Client: The target is a PadR N-terminal domain-containing transcription regulator from the TACK group.

Target sequence: MTRPKRETEKVEDLVWKDLAPYIILALLEKEPLHGYGVKKKILELSHAKMGSTTIYAIIYSLMKLGLVEGVWQDRRKVYKLTDKGKYVLDISRKAISQTITA

Starting binder: SFDEIADELVEEMKDIRSDGSLSPKEKARKMIKVGRRAIELKNTKAFRRALPEFAKVFDNIDFDDDDEDIEILNKVEDVFEDYYDLL

Folding the sequences together gives this model.
């Protein structure tokens, strides 16, 4: 007998899907990561399993917006924030903080 | 036809994923070759439909920092990058 997904798990999935671009920018602010590294970090934070197709689709969208770029670092293809990405993340963080704490 | 190309690609990837004679990393290397071929032939719509099968192999491997894992991950990154560049 399989147990249905709990309501809190359904809500968490919805939140992580909508926030994933912001979360990925925040992760990349801390250090450059390749896509597998992003996936592992997200799993550690939320226990949500986000597949490689979703993560790469988001990363590529962020690259097309000029917020993220791919670079070679220590024999790896990793993703890092551009200056525009840092700016967008900072504005987003401030806007959320002002709204929540106002 | 597009549907026939996509069906064949999906079935080829399913066959790789379910092949009990292959280790997880052997499956990954074969998936990379099949995905690379599809992208080189510009079968991007077919590859998009096969993406879930392609990704399942890599999502089930626990990669670390050794040279083999780094090489496999870089090749997977190349496939995704080239795919998204064609879109």
């Amino acid at each position: 007998m399989t147990r249905p997904k709990r309501e809190t798990e359904k809500v968490e999935d919805l939140v992580w899907k909508d926030l994933a671009p912001y979360i990925i920018l925040a992760l990349l602010e801390k250090e450059p990561l390749h896509g597998y590294g992003v996936k592992k970090k997200i799993l550690e934070l939320s226990h949500a399993k986000m597949g490689s197709t979703t993560i790469y689709a988001i990363i590529y969208s962020l690259m097309k917006l000029g917020l993220v770029e791919g670079v070679w670092q220590d024999r790896r293809k990793v993703y890092k924030l551009t200056d525009k990405g840092k700016y967008v993340l900072d504005i987003s963080r401030k806007a959320i903080s002002q709204t929540i704490t106002a | 036809s597009f549907d026939e190309i996509a069906d064949e690609l999906v079935e080829e990837m399913k066959d790789i994923r379910s092949d009990g004679s292959l280790s997880p990393k052997e499956k990954a290397r074969k998936m990379i070759k099949v995905g690379r071929r599809a992208i080189e032939l510009k079968n991007t719509k077919a590859f998009r439909r096969a993406l879930p099968e392609f990704a399942k192999v890599f999502d089930n491997i626990d990669f670390d920092d050794d040279d083999e894992d780094i090489e496999i991950l870089n090749k997977v990154e190349d496939v995704f990058e080239d795919y998204y560049d064609l879109l």

Consultant: All structures and changes in binding here are computed predictions, unconfirmed by measurement.

Client: The binder's N74, in helix 4, rests against the target's W72 and hydrogen-bonds to the backbone of R75 and K77. N74M: keep or toss?

Consultant: Toss; predicted binding worsens. Methionine touches the target's W72 and R76 but makes neither hydrogen bond. That exposed backbone probably needs a polar partner.

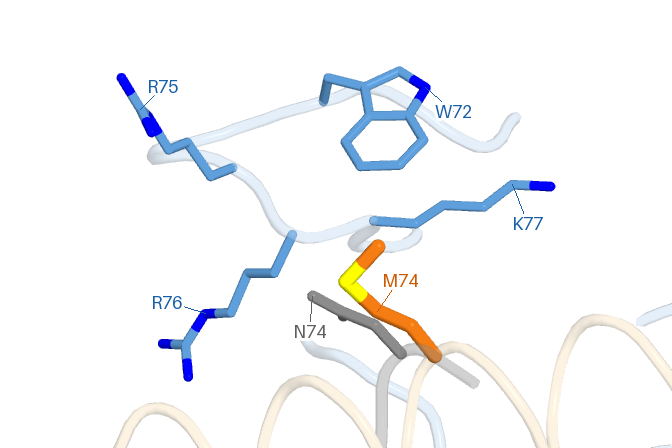
N74M near the target's W72, R75, R76 and K77, with the old side chain gray, the new one orange and target residues blue. Each close-up shows one of several predicted models, with close polar atoms joined by dashes; only those that persist from model to model count as bonds in the text.

Client: The binder's F80, also in helix 4, lies against the target's Y56. Does F80Q bind better or worse than the reference, our best design so far?

Consultant: Worse, by prediction. Glutamine still reaches Y56, but the binder's D59 loses its hydrogen bond to the target's S52 backbone. A polar amide probably covers the tyrosine ring less well.

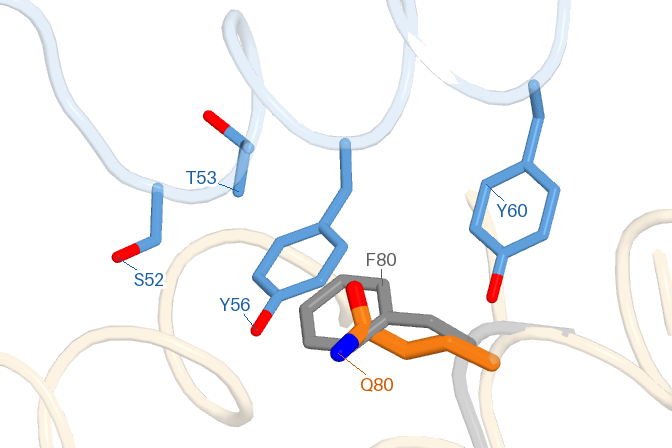
F80Q with the target's S52, T53, Y56 and Y60.

Client: A28, in binder helix 2, has no steady target contact. Would A28V tighten or loosen the grip?

Consultant: Tighten it, in the model, so this variant becomes the reference. Valine makes no steady contact either, but the binder's F58 now meets the target's S52, and its V76 meets Y56 as its Y84 leaves that ring. The larger side chain may adjust how the binder's helices sit together.

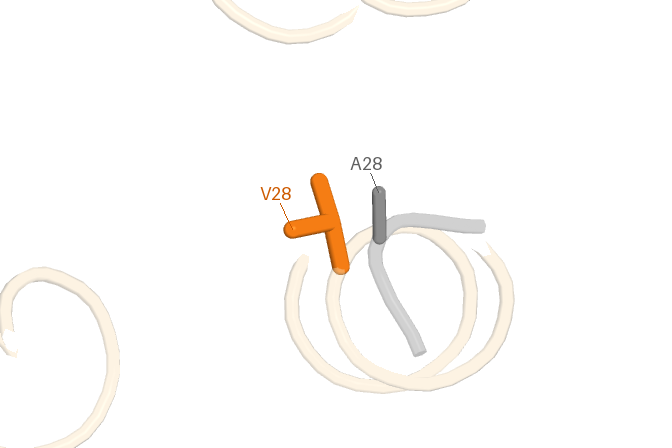
A28V, with no target residue close enough to draw.

Client: The binder's loop residue F63 leans on the target's Y36 and hydrogen-bonds to it through its own backbone. Does F63R gain or lose affinity?

Consultant: Neither, as predicted, so the reference stays. Arginine loses the hydrogen bond but still lies against Y36, while binder helix 3 rearranges its contacts. Its long stem may substitute for the ring.

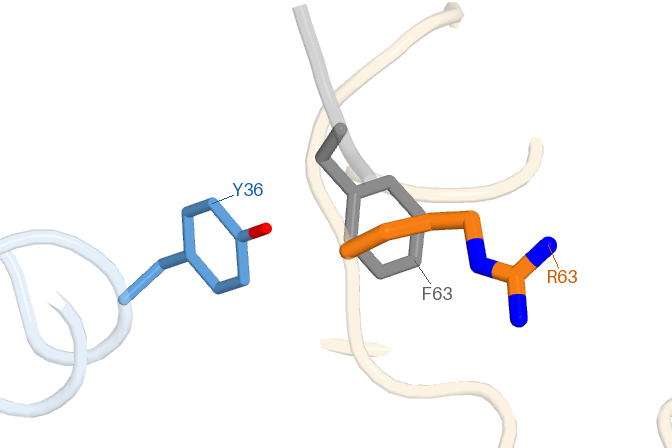
F63R beside the target's Y36.

Client: The binder's F80 touches the target's Y56, while its E81 touches Y60 and forms a salt bridge with K77. Keep or toss F80M/E81M?

Consultant: Either; predicted binding is about the same, and the reference stands. M80 contacts the target's T53 and Y56, and M81 contacts Y56, I59 and Y60. Added nonpolar contact may offset the lost salt bridge.

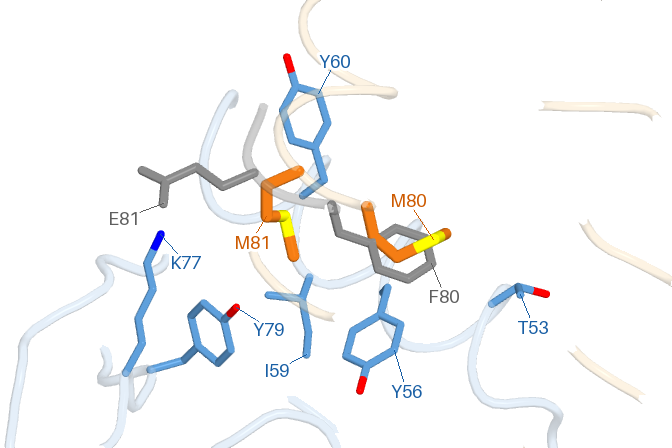
F80M/E81M with the target's T53, Y56, I59, Y60, K77 and Y79.

Client: F58, in binder helix 3, touches the target's S52, and E81 meets its Y60 and K77. Is F58S/E81I better or worse than the reference?

Consultant: Worse; predicted binding drops. Serine has no steady contact, and isoleucine touches the target's K77 without pairing with its charge. Either loss could be responsible.

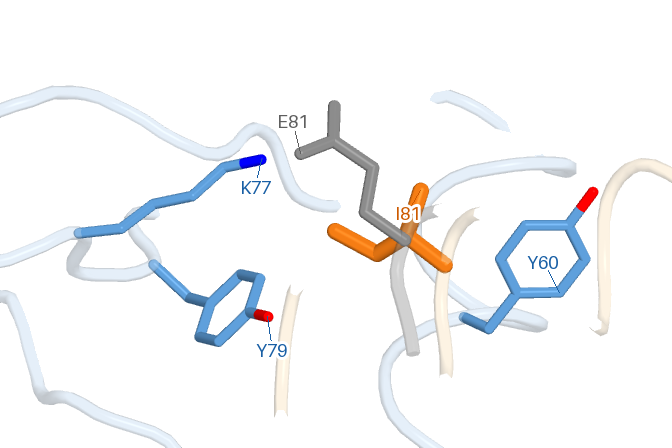
E81I with the target's Y60, K77 and Y79.

Client: Y84, near the end of binder helix 4, sits against the target's A57 and Y60. Would Y84F tighten or loosen the grip?

Consultant: Likely neither, in the model, so it isn't carried forward. Phenylalanine keeps both contacts and adds the target's Y56, though some contacts elsewhere lapse. The hydroxyl appears dispensable.

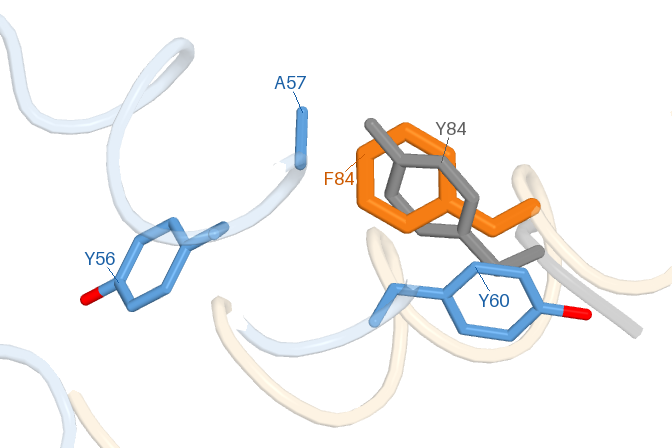
Y84F with the target's Y56, A57 and Y60.

Client: Back to the binder's N74, which touches the target's W72 and bonds to the R75 and K77 backbone. Does N74W gain or lose affinity?

Consultant: It loses predicted affinity. Tryptophan keeps the W72 contact but neither hydrogen bond. As with methionine, bulk apparently cannot make up for a small amide that fits the backbone.

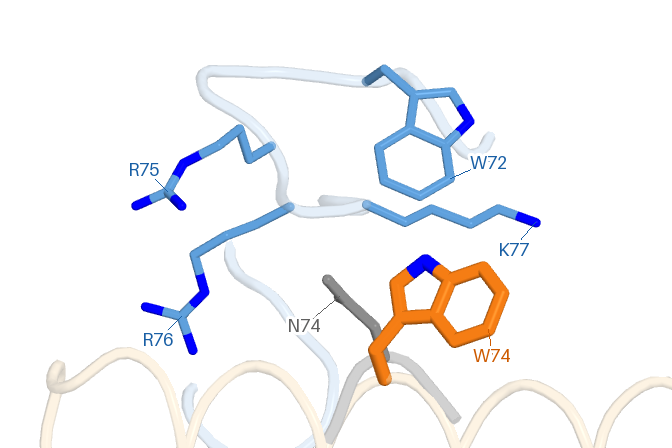
N74W with the target's W72, R75, R76 and K77.

Client: The binder's D59 touches the target's K39 and hydrogen-bonds to S52. Its E77 hydrogen-bonds to the G35 backbone and to Y56 and Y79, lying against both rings. D59W/E77W: keep or toss?

Consultant: Toss; predicted binding is far worse. No reliable bound arrangement emerges, so new contacts can't be described. Two large rings probably disrupt these polar sites, though their separate effects are unknown.

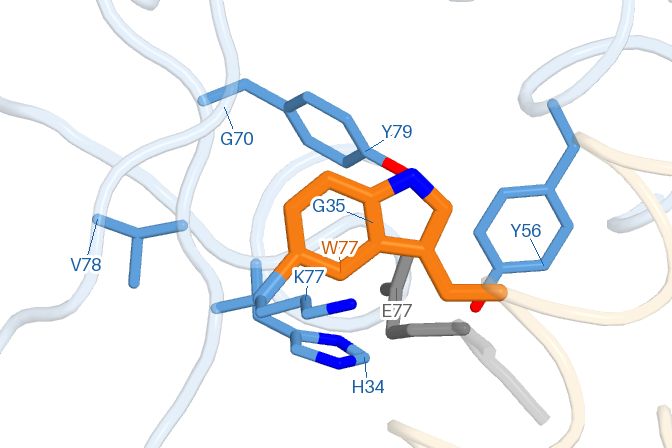
E77W with the target's H34, G35, Y56, G70, K77, V78 and Y79.

Client: A46 and P52, in binder helix 3, have no steady target contact. Does A46G/P52K bind better or worse than the reference?

Consultant: Better; predicted binding improves, and this is the new reference. Neither new residue steadily touches the target, and the binder's V76 and E81 lose contact with the target's Y56 and Y60, respectively. The contacts don't explain the gain. Removing a proline may relax the helix, but that replacement isn't tested alone.

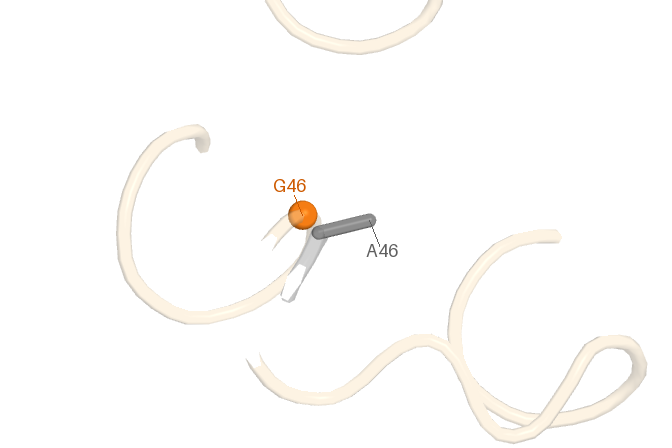
A46G, with no target residue near enough to show.

Client: In binder helix 4, L73 rests on the target's Y36, and E77 bonds to its G35, Y56 and Y79. Would L73Q/E77I tighten or loosen the grip?

Consultant: Loosen it, by prediction. Glutamine only grazes the target's Y36, Y56 and R76. Isoleucine touches Y56 and K77 but cannot make glutamate's hydrogen bonds. Both losses plausibly contribute.

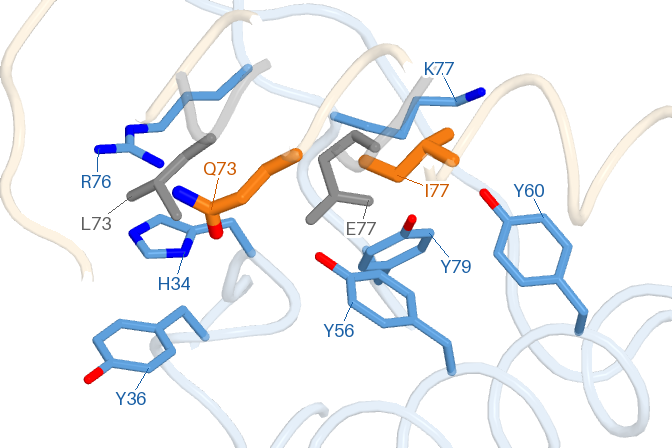
L73Q/E77I with the target's H34, Y36, Y56, Y60, R76, K77 and Y79.

Client: The backbone of the binder's loop residue I61 bonds to the target's Y36, and D67, in helix 4, forms a salt bridge with its R75. Does I61V/D67S gain or lose affinity?

Consultant: Neither in the prediction, so the reference holds. Valine keeps the backbone bond, while serine has no steady contact. The salt bridge seems expendable, though new contacts from the binder's F58 and D59 may compensate.

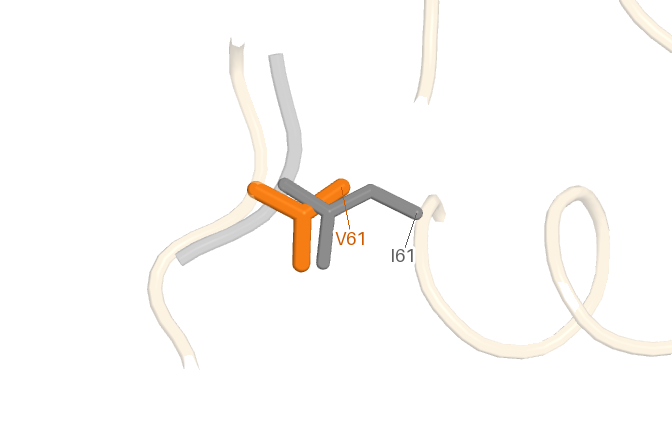
I61V, with no target residue within drawing range.

Client: The binder's F58 touches the target's S52, and its E77 bonds to G35, Y56 and Y79. Keep or toss F58W/E77A?

Consultant: Toss; modelled binding worsens. Tryptophan keeps the S52 contact and adds a hydrogen bond to it. Alanine touches the target's Y56 and K77 but makes no hydrogen bonds. That is the likelier cost, although the pair can't be separated.

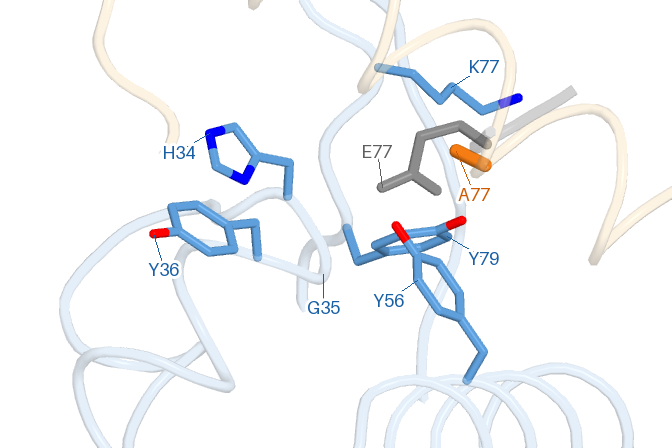
E77A with the target's H34, G35, Y36, Y56, K77 and Y79.

Client: The binder's E40, in helix 2, and G46, in helix 3, have no steady target contact. Is E40D/G46A better or worse than the reference?

Consultant: Worse, by prediction. Neither new residue makes steady contact, so the interface offers no explanation. Aspartate may suit the helix less well, or glycine may be useful at 46.

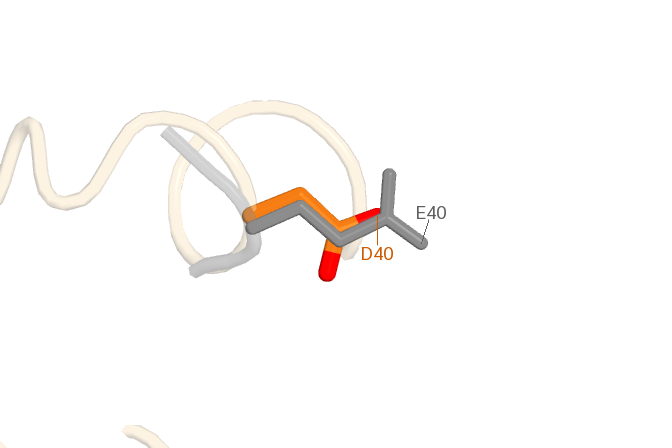
E40D, with no target residue close enough to appear.

Client: The binder's F63 meets the target's Y36 by ring and backbone, and its Y84 touches A57 and Y60. Would F63P/Y84L tighten or loosen the grip?

Consultant: Loosen it greatly, in the model. Proline touches Y36 without the backbone bond, and leucine contacts the target's Y56, A57 and Y60. F63R lost that bond with no net cost, so proline's constraint on the loop or the missing ring at 84 may matter more.

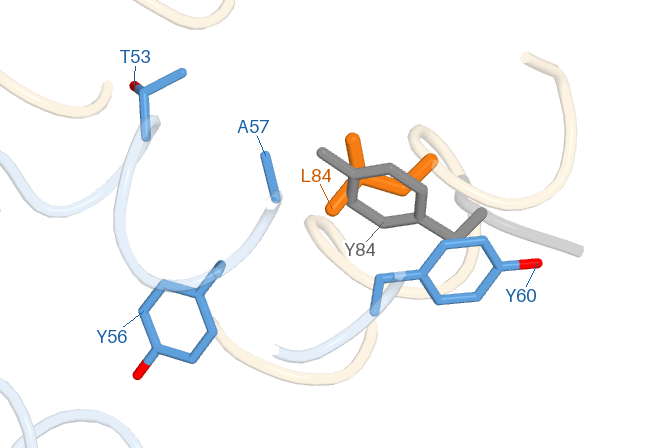
Y84L with the target's T53, Y56, A57 and Y60.

Client: I70, in binder helix 4, lies against the target's R75 and R76. Does I70D gain or lose affinity?

Consultant: It loses a great deal of predicted affinity. Aspartate forms a salt bridge with R76, but the binder shifts, losing its I61 bond to the target's Y36, its D67 bridge to R75 and its Y84 contact with A57. Isoleucine probably holds it in place by covering the arginines' nonpolar stems.

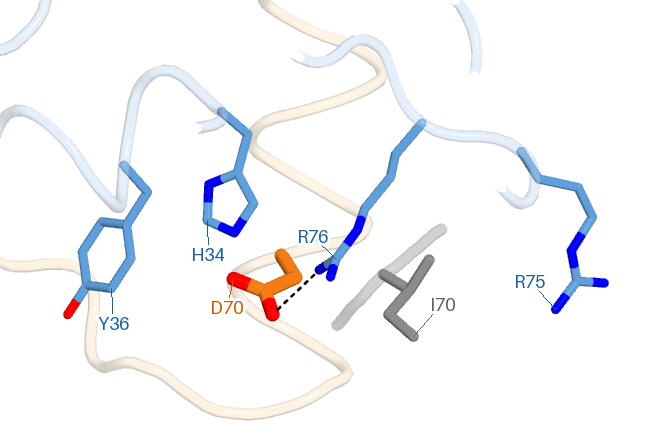
I70D with the target's H34, Y36, R75 and R76.

Client: The binder's F63 contacts the target's Y36, and its E77 bonds to G35, Y56 and Y79. F63S/E77R: keep or toss?

Consultant: Toss; predicted binding is far worse, with no dependable placement on the target. Arginine would put a positive charge beside the target's K77, in a site suited to a hydrogen-bond acceptor, and serine would offer Y36 little cover. Either could contribute.

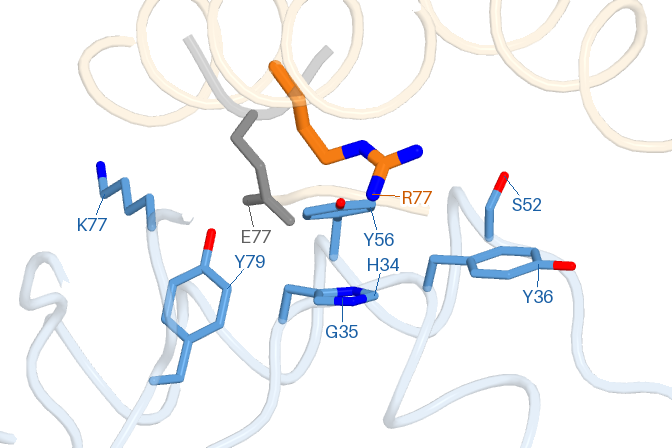
E77R, laid onto the earlier design's pose, with the target's H34, G35, Y36, S52, Y56, K77 and Y79.

Client: Which design is best overall?

Consultant: The one carrying A28V/A46G/P52K. It is predicted to bind far better than the start, with a confidently modelled interface, although none of those residues steadily touches the target.

Final binder: SFDEIADELVEEMKDIRSDGSLSPKEKVRKMIKVGRRAIELKNTKGFRRALKEFAKVFDNIDFDDDDEDIEILNKVEDVFEDYYDLL

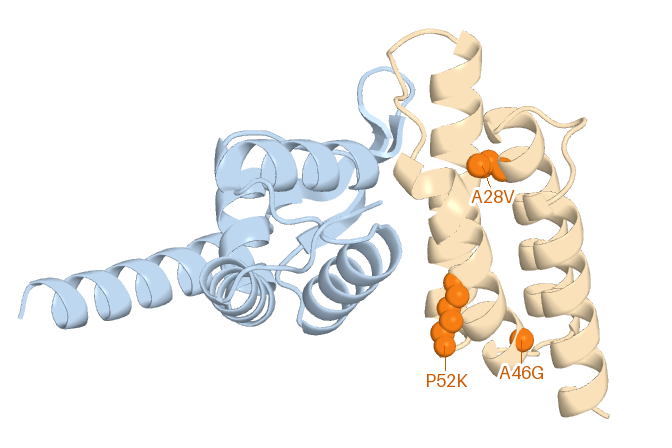
The final complex, target pale blue and binder pale orange, with side chains that differ from the start as orange spheres.

Client: What does this target want from a binder?

Consultant: The predictions favor polar anchors on binder helix 4: asparagine at 74 for the target's backbone around R75, and glutamate at 77 for its G35, Y56 and Y79. Every variant replacing E77 fares worse, though each carries a second replacement.

Around these, they favor nonpolar cover: isoleucine at 70 against the target's R75 and R76, phenylalanine or perhaps methionine at 80 against Y56, and an aromatic ring at 84 against A57 and Y60. The best design also places L73 and F63 against the target's Y36, and F58 and D59 at its S52, though their individual worth is less certain. The salt bridges from the binder's D67 and E81 look negotiable.

They argue against bulky nonpolar residues at 74, aspartate at 70, glutamine at 80 and, more tentatively, proline at 63. Positions away from the interface deserve attention too, since both predicted gains arise there.